# Side-chain edits to a nanobody against a bacterial DUF2442 protein

The target was a bacterial DUF2442 domain-containing protein, possibly one domain of a longer chain. Its site combined an exposed nonpolar patch with charged residues along strands, loops and a short helix. All structures and binding outcomes here were computed, and none was measured experimentally.

Target sequence: MEIDVGDIRPVSVAFTADELVVTLADGRKIATPLGWYPRLRDASVAARAHFELMPMGIHWPELDEDLGIAGMLRGRPAA

Starting nanobody (VHH): QVQLAESGGGLVQAGGSLRLSCAASGRTFSSYAMGWFRQAPGKERDFVAGISRSGGSTYYADSVKGRFTITRDNYKNTLYLQMDSLKPEDTAVYYCKGFKDTYGSPRLRTVWGQGTLVTVSS

The predicted pose of the binder on its target:
Amino acid sequence: MEIDVGDIRPVSVAFTADELVVTLADGRKIATPLGWYPRLRDASVAARAHFELMPMGIHWPELDEDLGIAGMLRGRPAA
Amino acid sequence: QVQLAESGGGLVQAGGSLRLSCAASGRTFSSYAMGWFRQAPGKERDFVAGISRSGGSTYYADSVKGRFTITRDNYKNTLYLQMDSLKPEDTAVYYCKGFKDTYGSPRLRTVWGQGTLVTVSS
């Protein structure tokens, strides 16, 4: 049993001018640069707002984008 | 990697039950968290239920909570959705989806099944 999503389940999503902010079920907030996610960065406000919270991440149906909470916690090297 | 094939869809009367299966082929089914999604005519694909890699945690959309049960059998490489007390608004194409962490990136590796149609008549 490697990664179980129960403790890191997302409960809300918000955008600032340059960040994606995810709140987790355990109360932590993760802010990551929006530039890490070109599909979100380049999307309309409406498309960004249309998301579904999932056991291990977040799905944006209009963008076909799936981001994992574990990956956000580990970070992403600069491209 | 993994390939997914749904089965078990069909026509059922309101109040009835149906069990969907999602057979995984390939090596690493137990590495995937899994979900069921559905798409009604003219609508976007919506989350129905999710299950952790081990099966230890399950999650349900409010509209199906108490009526649907997601399970998995990592020995048989199969994901299940037991649907009870079906309603006409449950009519949709149902898809299974796998999610795998791709170490070094927040972006998940995902795979979709082809879908199976569930029609609930009144």

Residues are numbered sequentially along each chain, without an antibody scheme. Initially, the binder's CDR3 lay across target Met54, Met56 and the stretch from Glu65 to Arg74, while CDR2 reached the target's N-terminal region. Each trial edited the best design so far, called the reference.

## Trial 1: Phe99→Arg

With Phe99→Arg in CDR3, the binder was predicted to bind far more weakly than the reference. Phenylalanine had rested on target Met54 and Met56, whereas the variant could not be placed reliably. A positive charge probably suited this nonpolar patch poorly.

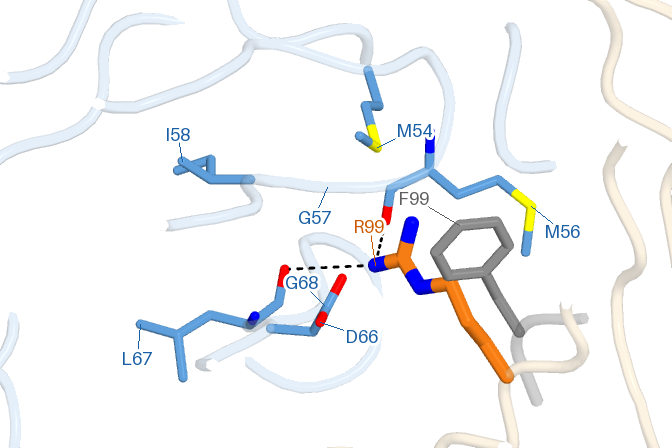
Phe99→Arg is shown near target Met54 and Met56, with the old side chain gray, the new one orange and target residues blue. Only one of the repeated predictions is pictured each time, with dashes for its possible hydrogen bonds; only those that persist from model to model count as bonds in the text.

## Trial 2: Ser105→Met

Relative to the reference, Ser105→Met in CDR3 seemed to disfavor the modelled complex. Serine had grazed target Gly71 and Arg74, and methionine grazed only Gly71. Binder framework hydrogen bonds to target His50 and Glu52 disappeared, although the local contacts did not explain why.

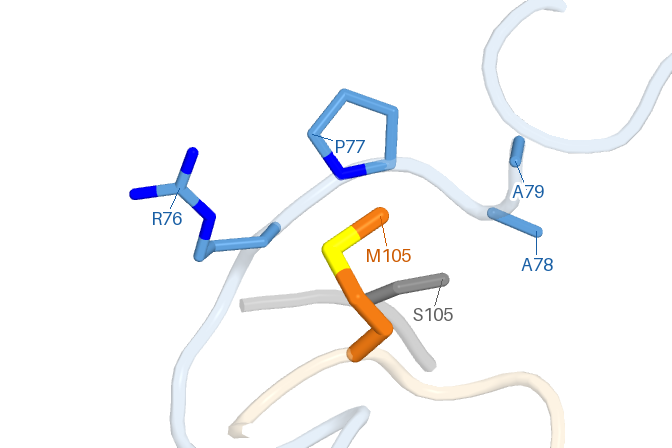
Ser105→Met is shown with target Arg76, Pro77, Ala78 and Ala79.

## Trial 3: Ile51→His and Leu108→Arg

The variant with Ile51→His in CDR2 and Leu108→Arg in CDR3 was the weaker predicted binder. Histidine lost isoleucine's faint contact with target Pro55. Arginine kept the backbone hydrogen bond to target Asp66 and added a salt bridge there, but gave up leucine's packing on Met56. Either edit could have caused the decline.

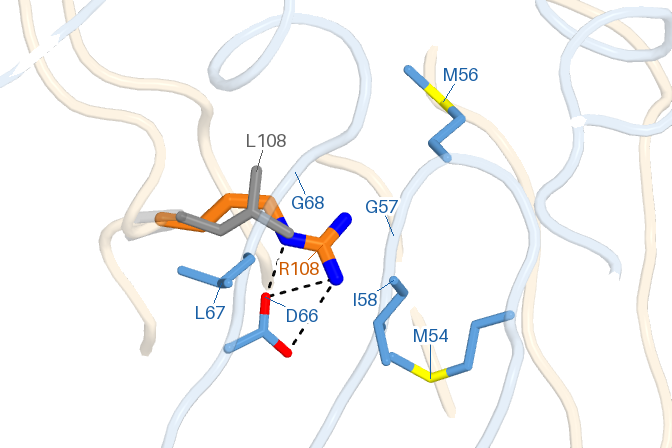
Leu108→Arg is shown with target Met56, Gly57 and Asp66 to Gly68.

## Trial 4: Pro106→Ser

The CDR3 variant Pro106→Ser was computed to bind more strongly and became the reference. Proline had lain against target Trp36, Tyr37, Gly71 and Met72. Serine kept the backbone bond to target Gly68, added one to Pro77, and hydrogen-bonded through its side chain to the backbone of Gly71, Met72 and Arg76. Its small hydroxyl apparently satisfied polar groups that proline could not.

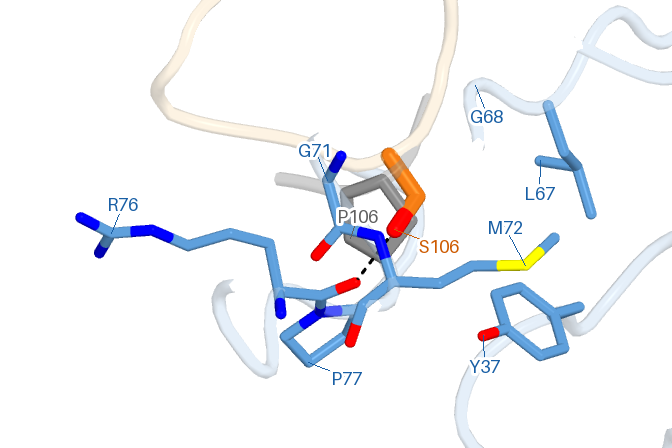
Pro106→Ser is shown with target Tyr37, Gly68, Gly71, Met72, Arg76 and Pro77.

## Trial 5: Lys97→His and Ser106→Tyr

With Lys97→His and Ser106→Tyr included in CDR3, the binder was expected to fall far below the reference. No dependable binding arrangement emerged. Histidine, shorter and mostly neutral, was a poor substitute in lysine's salt bridge to target Asp66, and tyrosine was probably too large for serine's niche. Their effects could not be separated.

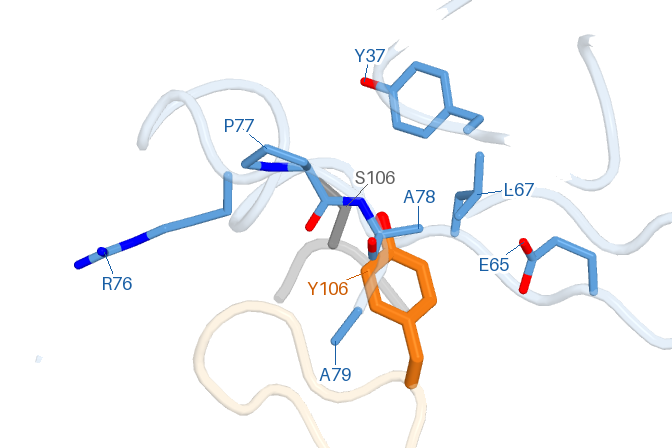
Ser106→Tyr is shown near target Tyr37 and Arg76 to Ala79, with the variant laid onto the earlier design's pose.

## Trial 6: Ser52→Gln

With Ser52→Gln in CDR2, the binder was predicted to bind about as strongly as the reference, which was retained. Serine's hydrogen bond to target Asp4 was lost, while glutamine leaned on Asp4 and Val5. That bond appeared replaceable.

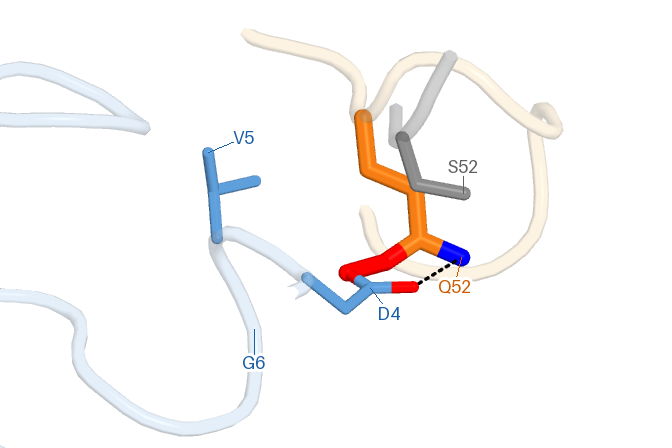
Ser52→Gln is shown with target Asp4, Val5 and Gly6.

## Trial 7: Ser106→Asn

Ser106→Asn seemed to disfavor complex formation strongly in the predictions. Serine's network with the target backbone gave way to an uncertain placement. Asparagine can also donate hydrogen bonds, so size and geometry probably mattered beyond polarity.

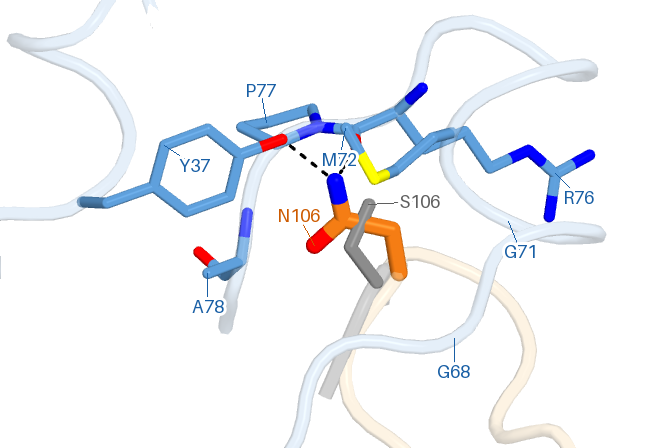
Ser106→Asn is shown with target Gly68, Gly71, Met72, Arg76 and Pro77.

## Trial 8: Ser105→Gly and Ser106→Asn

The variant combining Ser105→Gly and Ser106→Asn was by far the weaker predicted binder. Position 105 remained peripheral, while asparagine only brushed target Tyr37, Gly68 and nearby residues, without serine's hydrogen bonds. Any flexibility from the adjacent glycine did not rescue it.

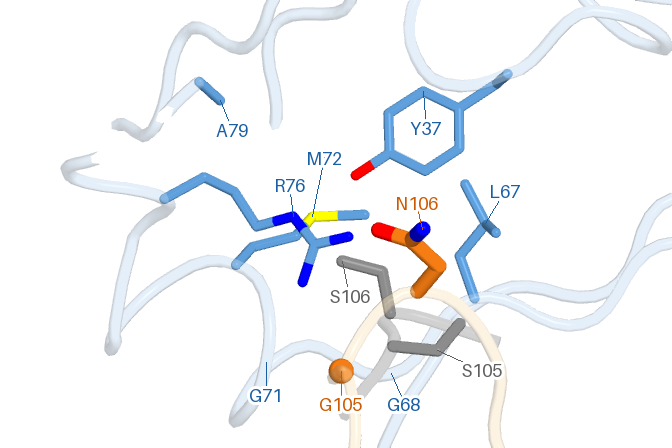
Ser105→Gly and Ser106→Asn are shown with target Tyr37, Gly68, Gly71 and Arg76.

## Trial 9: Leu108→His

The Leu108→His variant was computed to bind much less strongly. Leucine had lain along target Asp66, Leu67 and Gly68, bonding backbone to backbone with Asp66. The variant's position was unresolved, perhaps because a rigid, polar ring fitted this space badly.

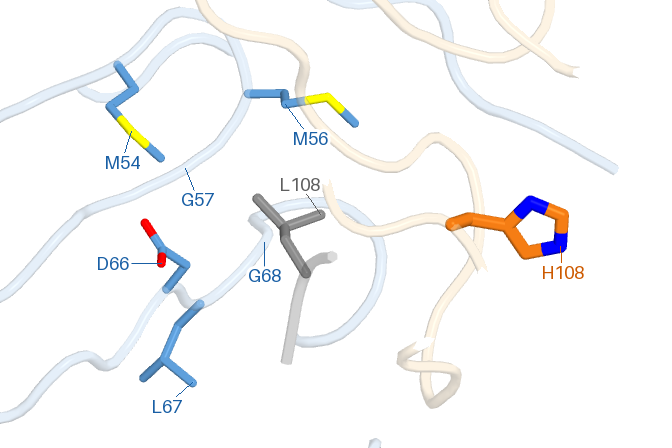
Leu108→His is shown near target Asp66 to Gly68, with the variant laid onto the earlier design's pose.

## Trial 10: Tyr59→Asp

With Tyr59→Asp included in CDR2, the binder was expected to outbind the reference, and the edit was carried forward. Tyrosine had packed against target Arg9 and Pro55. Aspartate kept the Pro55 contact and formed a salt bridge with Arg9, suggesting that an opposite charge suited this arginine better than an aromatic ring.

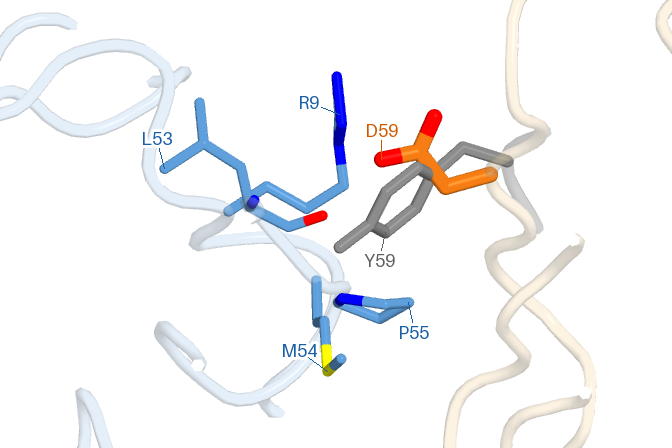
Tyr59→Asp is shown with target Arg9 and Pro55, with the old binder laid onto the new pose.

## Trial 11: Ile51→Val and Lys97→His

With Ile51→Val and Lys97→His, the binder was predicted to bind far more weakly. Valine, like isoleucine, only skimmed target Pro55, whereas histidine reduced the salt bridge with target Asp66 to a marginal contact. The lost charge pair was the likelier cause, though it was not isolated.

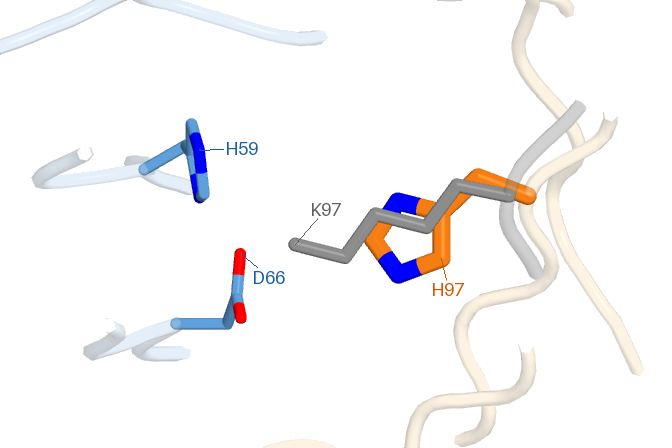
Lys97→His is shown with target His59 and Asp66.

## Trial 12: Lys97→Ile and Arg107→Gln

Lys97→Ile with Arg107→Gln, both in CDR3, seemed to disfavor the modelled complex greatly. Isoleucine made no lasting target contact, and glutamine replaced arginine's salt bridge to target Glu65 with a hydrogen bond. Removing both positive charges probably left the acidic Glu65 and Asp66 poorly matched.

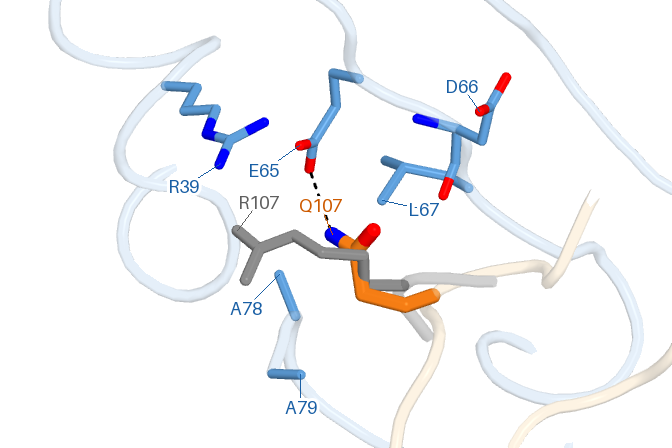
Arg107→Gln is shown with target Arg39, Glu65, Ala78 and Ala79.

## Trial 13: Asp101→Glu and Ser106→Pro

The CDR3 variant with Asp101→Glu and Ser106→Pro was the weaker predicted binder. Glutamate preserved the salt bridge to target Arg74 and also touched Ala70. Proline restored packing on target Trp36 and Tyr37 but lost the hydroxyl's bonds, a plausible cause given trial 4. The salt bridge between binder Asp59 and target Arg9 also disappeared.

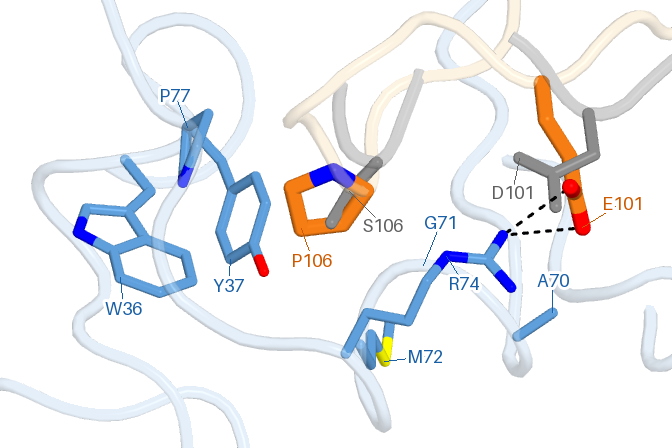
Asp101→Glu and Ser106→Pro are shown with target Trp36, Tyr37, Ala70 and Arg74.

## Trial 14: Ser52→His and Phe99→Thr

The variant carrying Ser52→His and Phe99→Thr was computed to bind less strongly. Histidine hydrogen-bonded to target Asp7 instead of Asp4 and reached Met56. Threonine lost phenylalanine's packing on target Met54 and scarcely met Asp66. Poorer cover of the nonpolar patch may have outweighed histidine's new contacts.

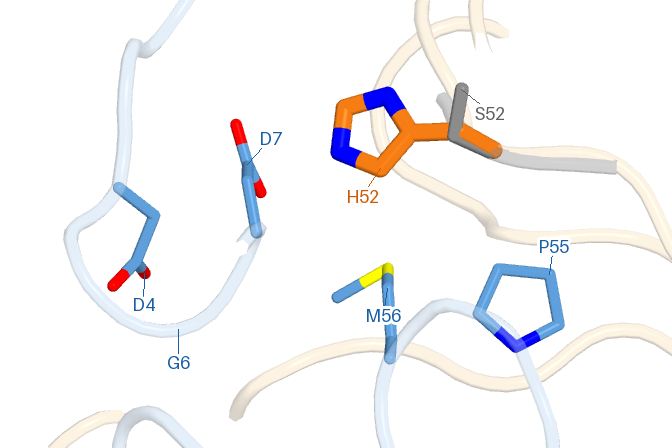
Ser52→His is shown with target Asp4, Asp7 and Met56.

## Trial 15: Ser105→Gly

With Ser105→Gly alone, the binder was expected to underperform the reference. Serine by now hydrogen-bonded to the backbone of target Pro77, which glycine only grazed. New backbone bonds from binder Ser106 and Arg107 to target Ala78 apparently did not compensate.

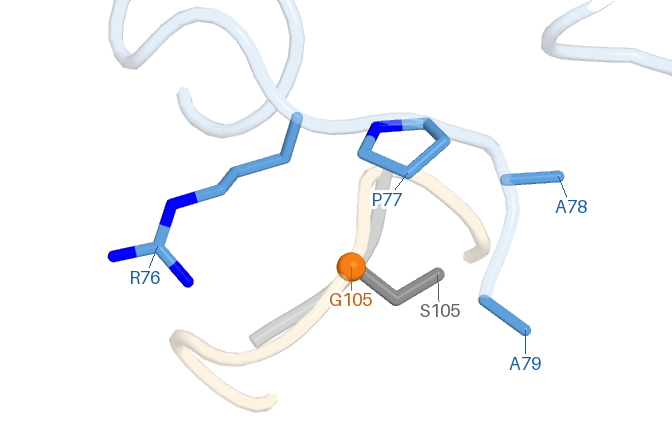
Ser105→Gly is shown with target Arg76 to Ala79.

## Trial 16: Tyr103→Pro and Ser106→Pro

With Tyr103→Pro and Ser106→Pro in CDR3, the binder was predicted to bind more weakly. Position 103 lost its packing on target Arg74 and its backbone bond to Arg76, while position 106 again traded hydrogen bonds for packing. Proline lacks a backbone NH and restricts loop shape, so either edit could have contributed.

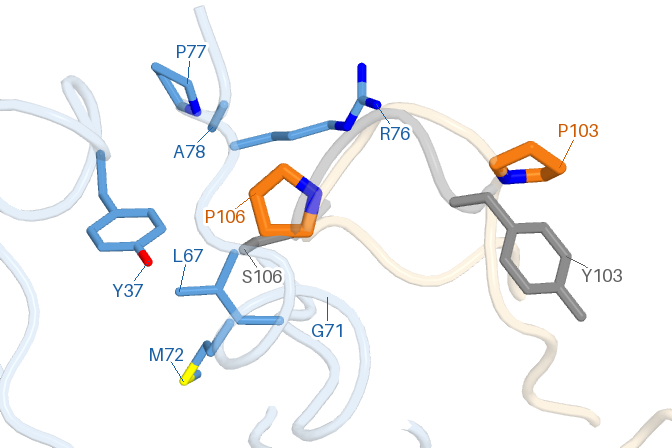
Tyr103→Pro and Ser106→Pro are shown with target Tyr37, Gly71, Arg76 and Pro77.

## Trial 17: Arg107→Asn

Arg107→Asn seemed to disfavor complex formation in the predictions. Asparagine removed the like-charge approach to target Arg39, but reduced the Glu65 salt bridge to a hydrogen bond. Binder Ser105 also lost its bond to target Pro77. Arginine's attraction to Glu65 probably outweighed the repulsion.

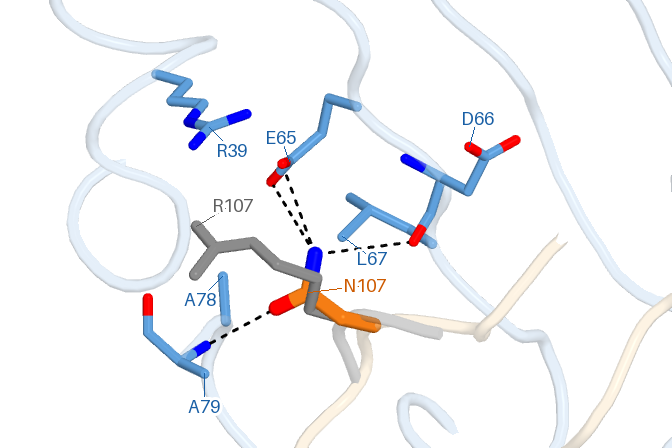
Arg107→Asn is shown with target Arg39, Glu65, Ala78 and Ala79.

## Trial 18: Asp101→Tyr and Ser105→Thr

The variant with Asp101→Tyr and Ser105→Thr was much the weaker predicted binder. Tyrosine lost the salt bridge to target Arg74 and instead contacted Met1, Ile3, Ala70 and Gly71. Threonine lay against target Ala78 and Ala79 without serine's bond to Pro77. The binder shifted on the target, and the new contacts apparently could not replace the lost polar pairs.

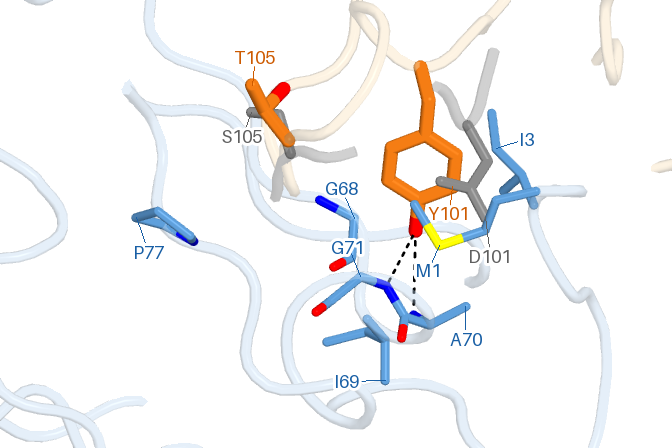
Asp101→Tyr and Ser105→Thr are shown with target Met1, Ile3, Ala70, Gly71 and Pro77.

## Trial 19: Gly50→Asp and Phe99→Trp

The variant with Gly50→Asp in CDR2 and Phe99→Trp was computed to bind more strongly and became the reference. Where glycine had only skimmed target Pro55, aspartate packed against it and formed a salt bridge with Arg9. Tryptophan kept the contact with target Met54, exchanged Asp66 for Pro55, and hydrogen-bonded to the Pro55 backbone, presumably through its ring NH. Several framework contacts were lost, and neither edit could be credited alone.

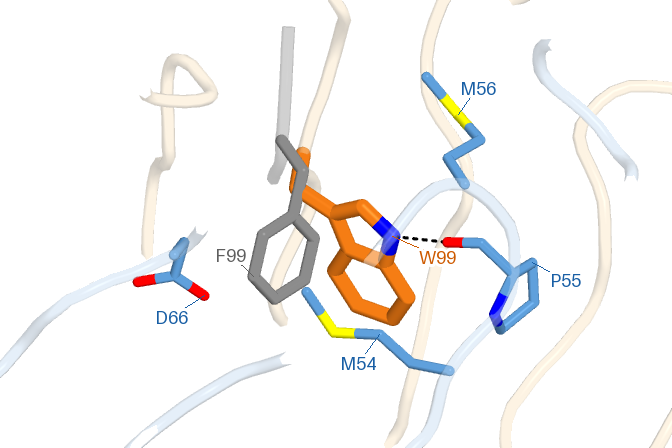
Phe99→Trp is shown with target Met54, Pro55, Met56 and Asp66.

## The final design

The best design carried Gly50→Asp, Tyr59→Asp, Phe99→Trp and Pro106→Ser. It was predicted to bind far better than the starting nanobody, with a confidently modelled interface.

Final sequence: QVQLAESGGGLVQAGGSLRLSCAASGRTFSSYAMGWFRQAPGKERDFVADISRSGGSTDYADSVKGRFTITRDNYKNTLYLQMDSLKPEDTAVYYCKGWKDTYGSSRLRTVWGQGTLVTVSS

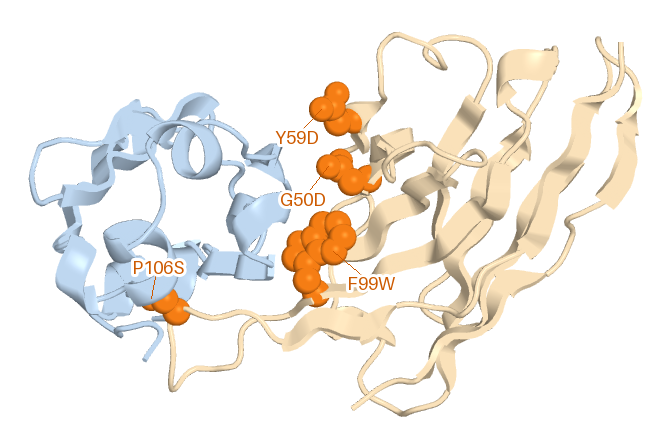
The final complex is shown with the target pale blue, the binder pale orange and side chains differing from the start as orange spheres.

## What the target wants from a binder

The predictions favored a CDR3 matched to the target's backbone and charges. Binder position 106 preferred serine, small enough to bond with the backbone around target Gly71 to Pro77. Ser105 and Tyr103 extended that network, and Leu108 lay along target Asp66 to Gly68. Binder Lys97 and Arg107 paired with target Asp66 and Glu65, and binder Asp101 with target Arg74, although positions 97 and 101 were never edited alone.

Position 99 favored a large aromatic side chain over target Met54. In CDR2, an acidic group facing target Arg9 was favored. Binder Asp50 supplied it in the final model, where Asp59 no longer appeared among the contacts.

The predictions argued against asparagine or proline at binder position 106, histidine at 108, arginine at 99, and glycine or methionine at 105. They also disfavored giving up the CDR3 salt bridges, even where the replacement made new contacts.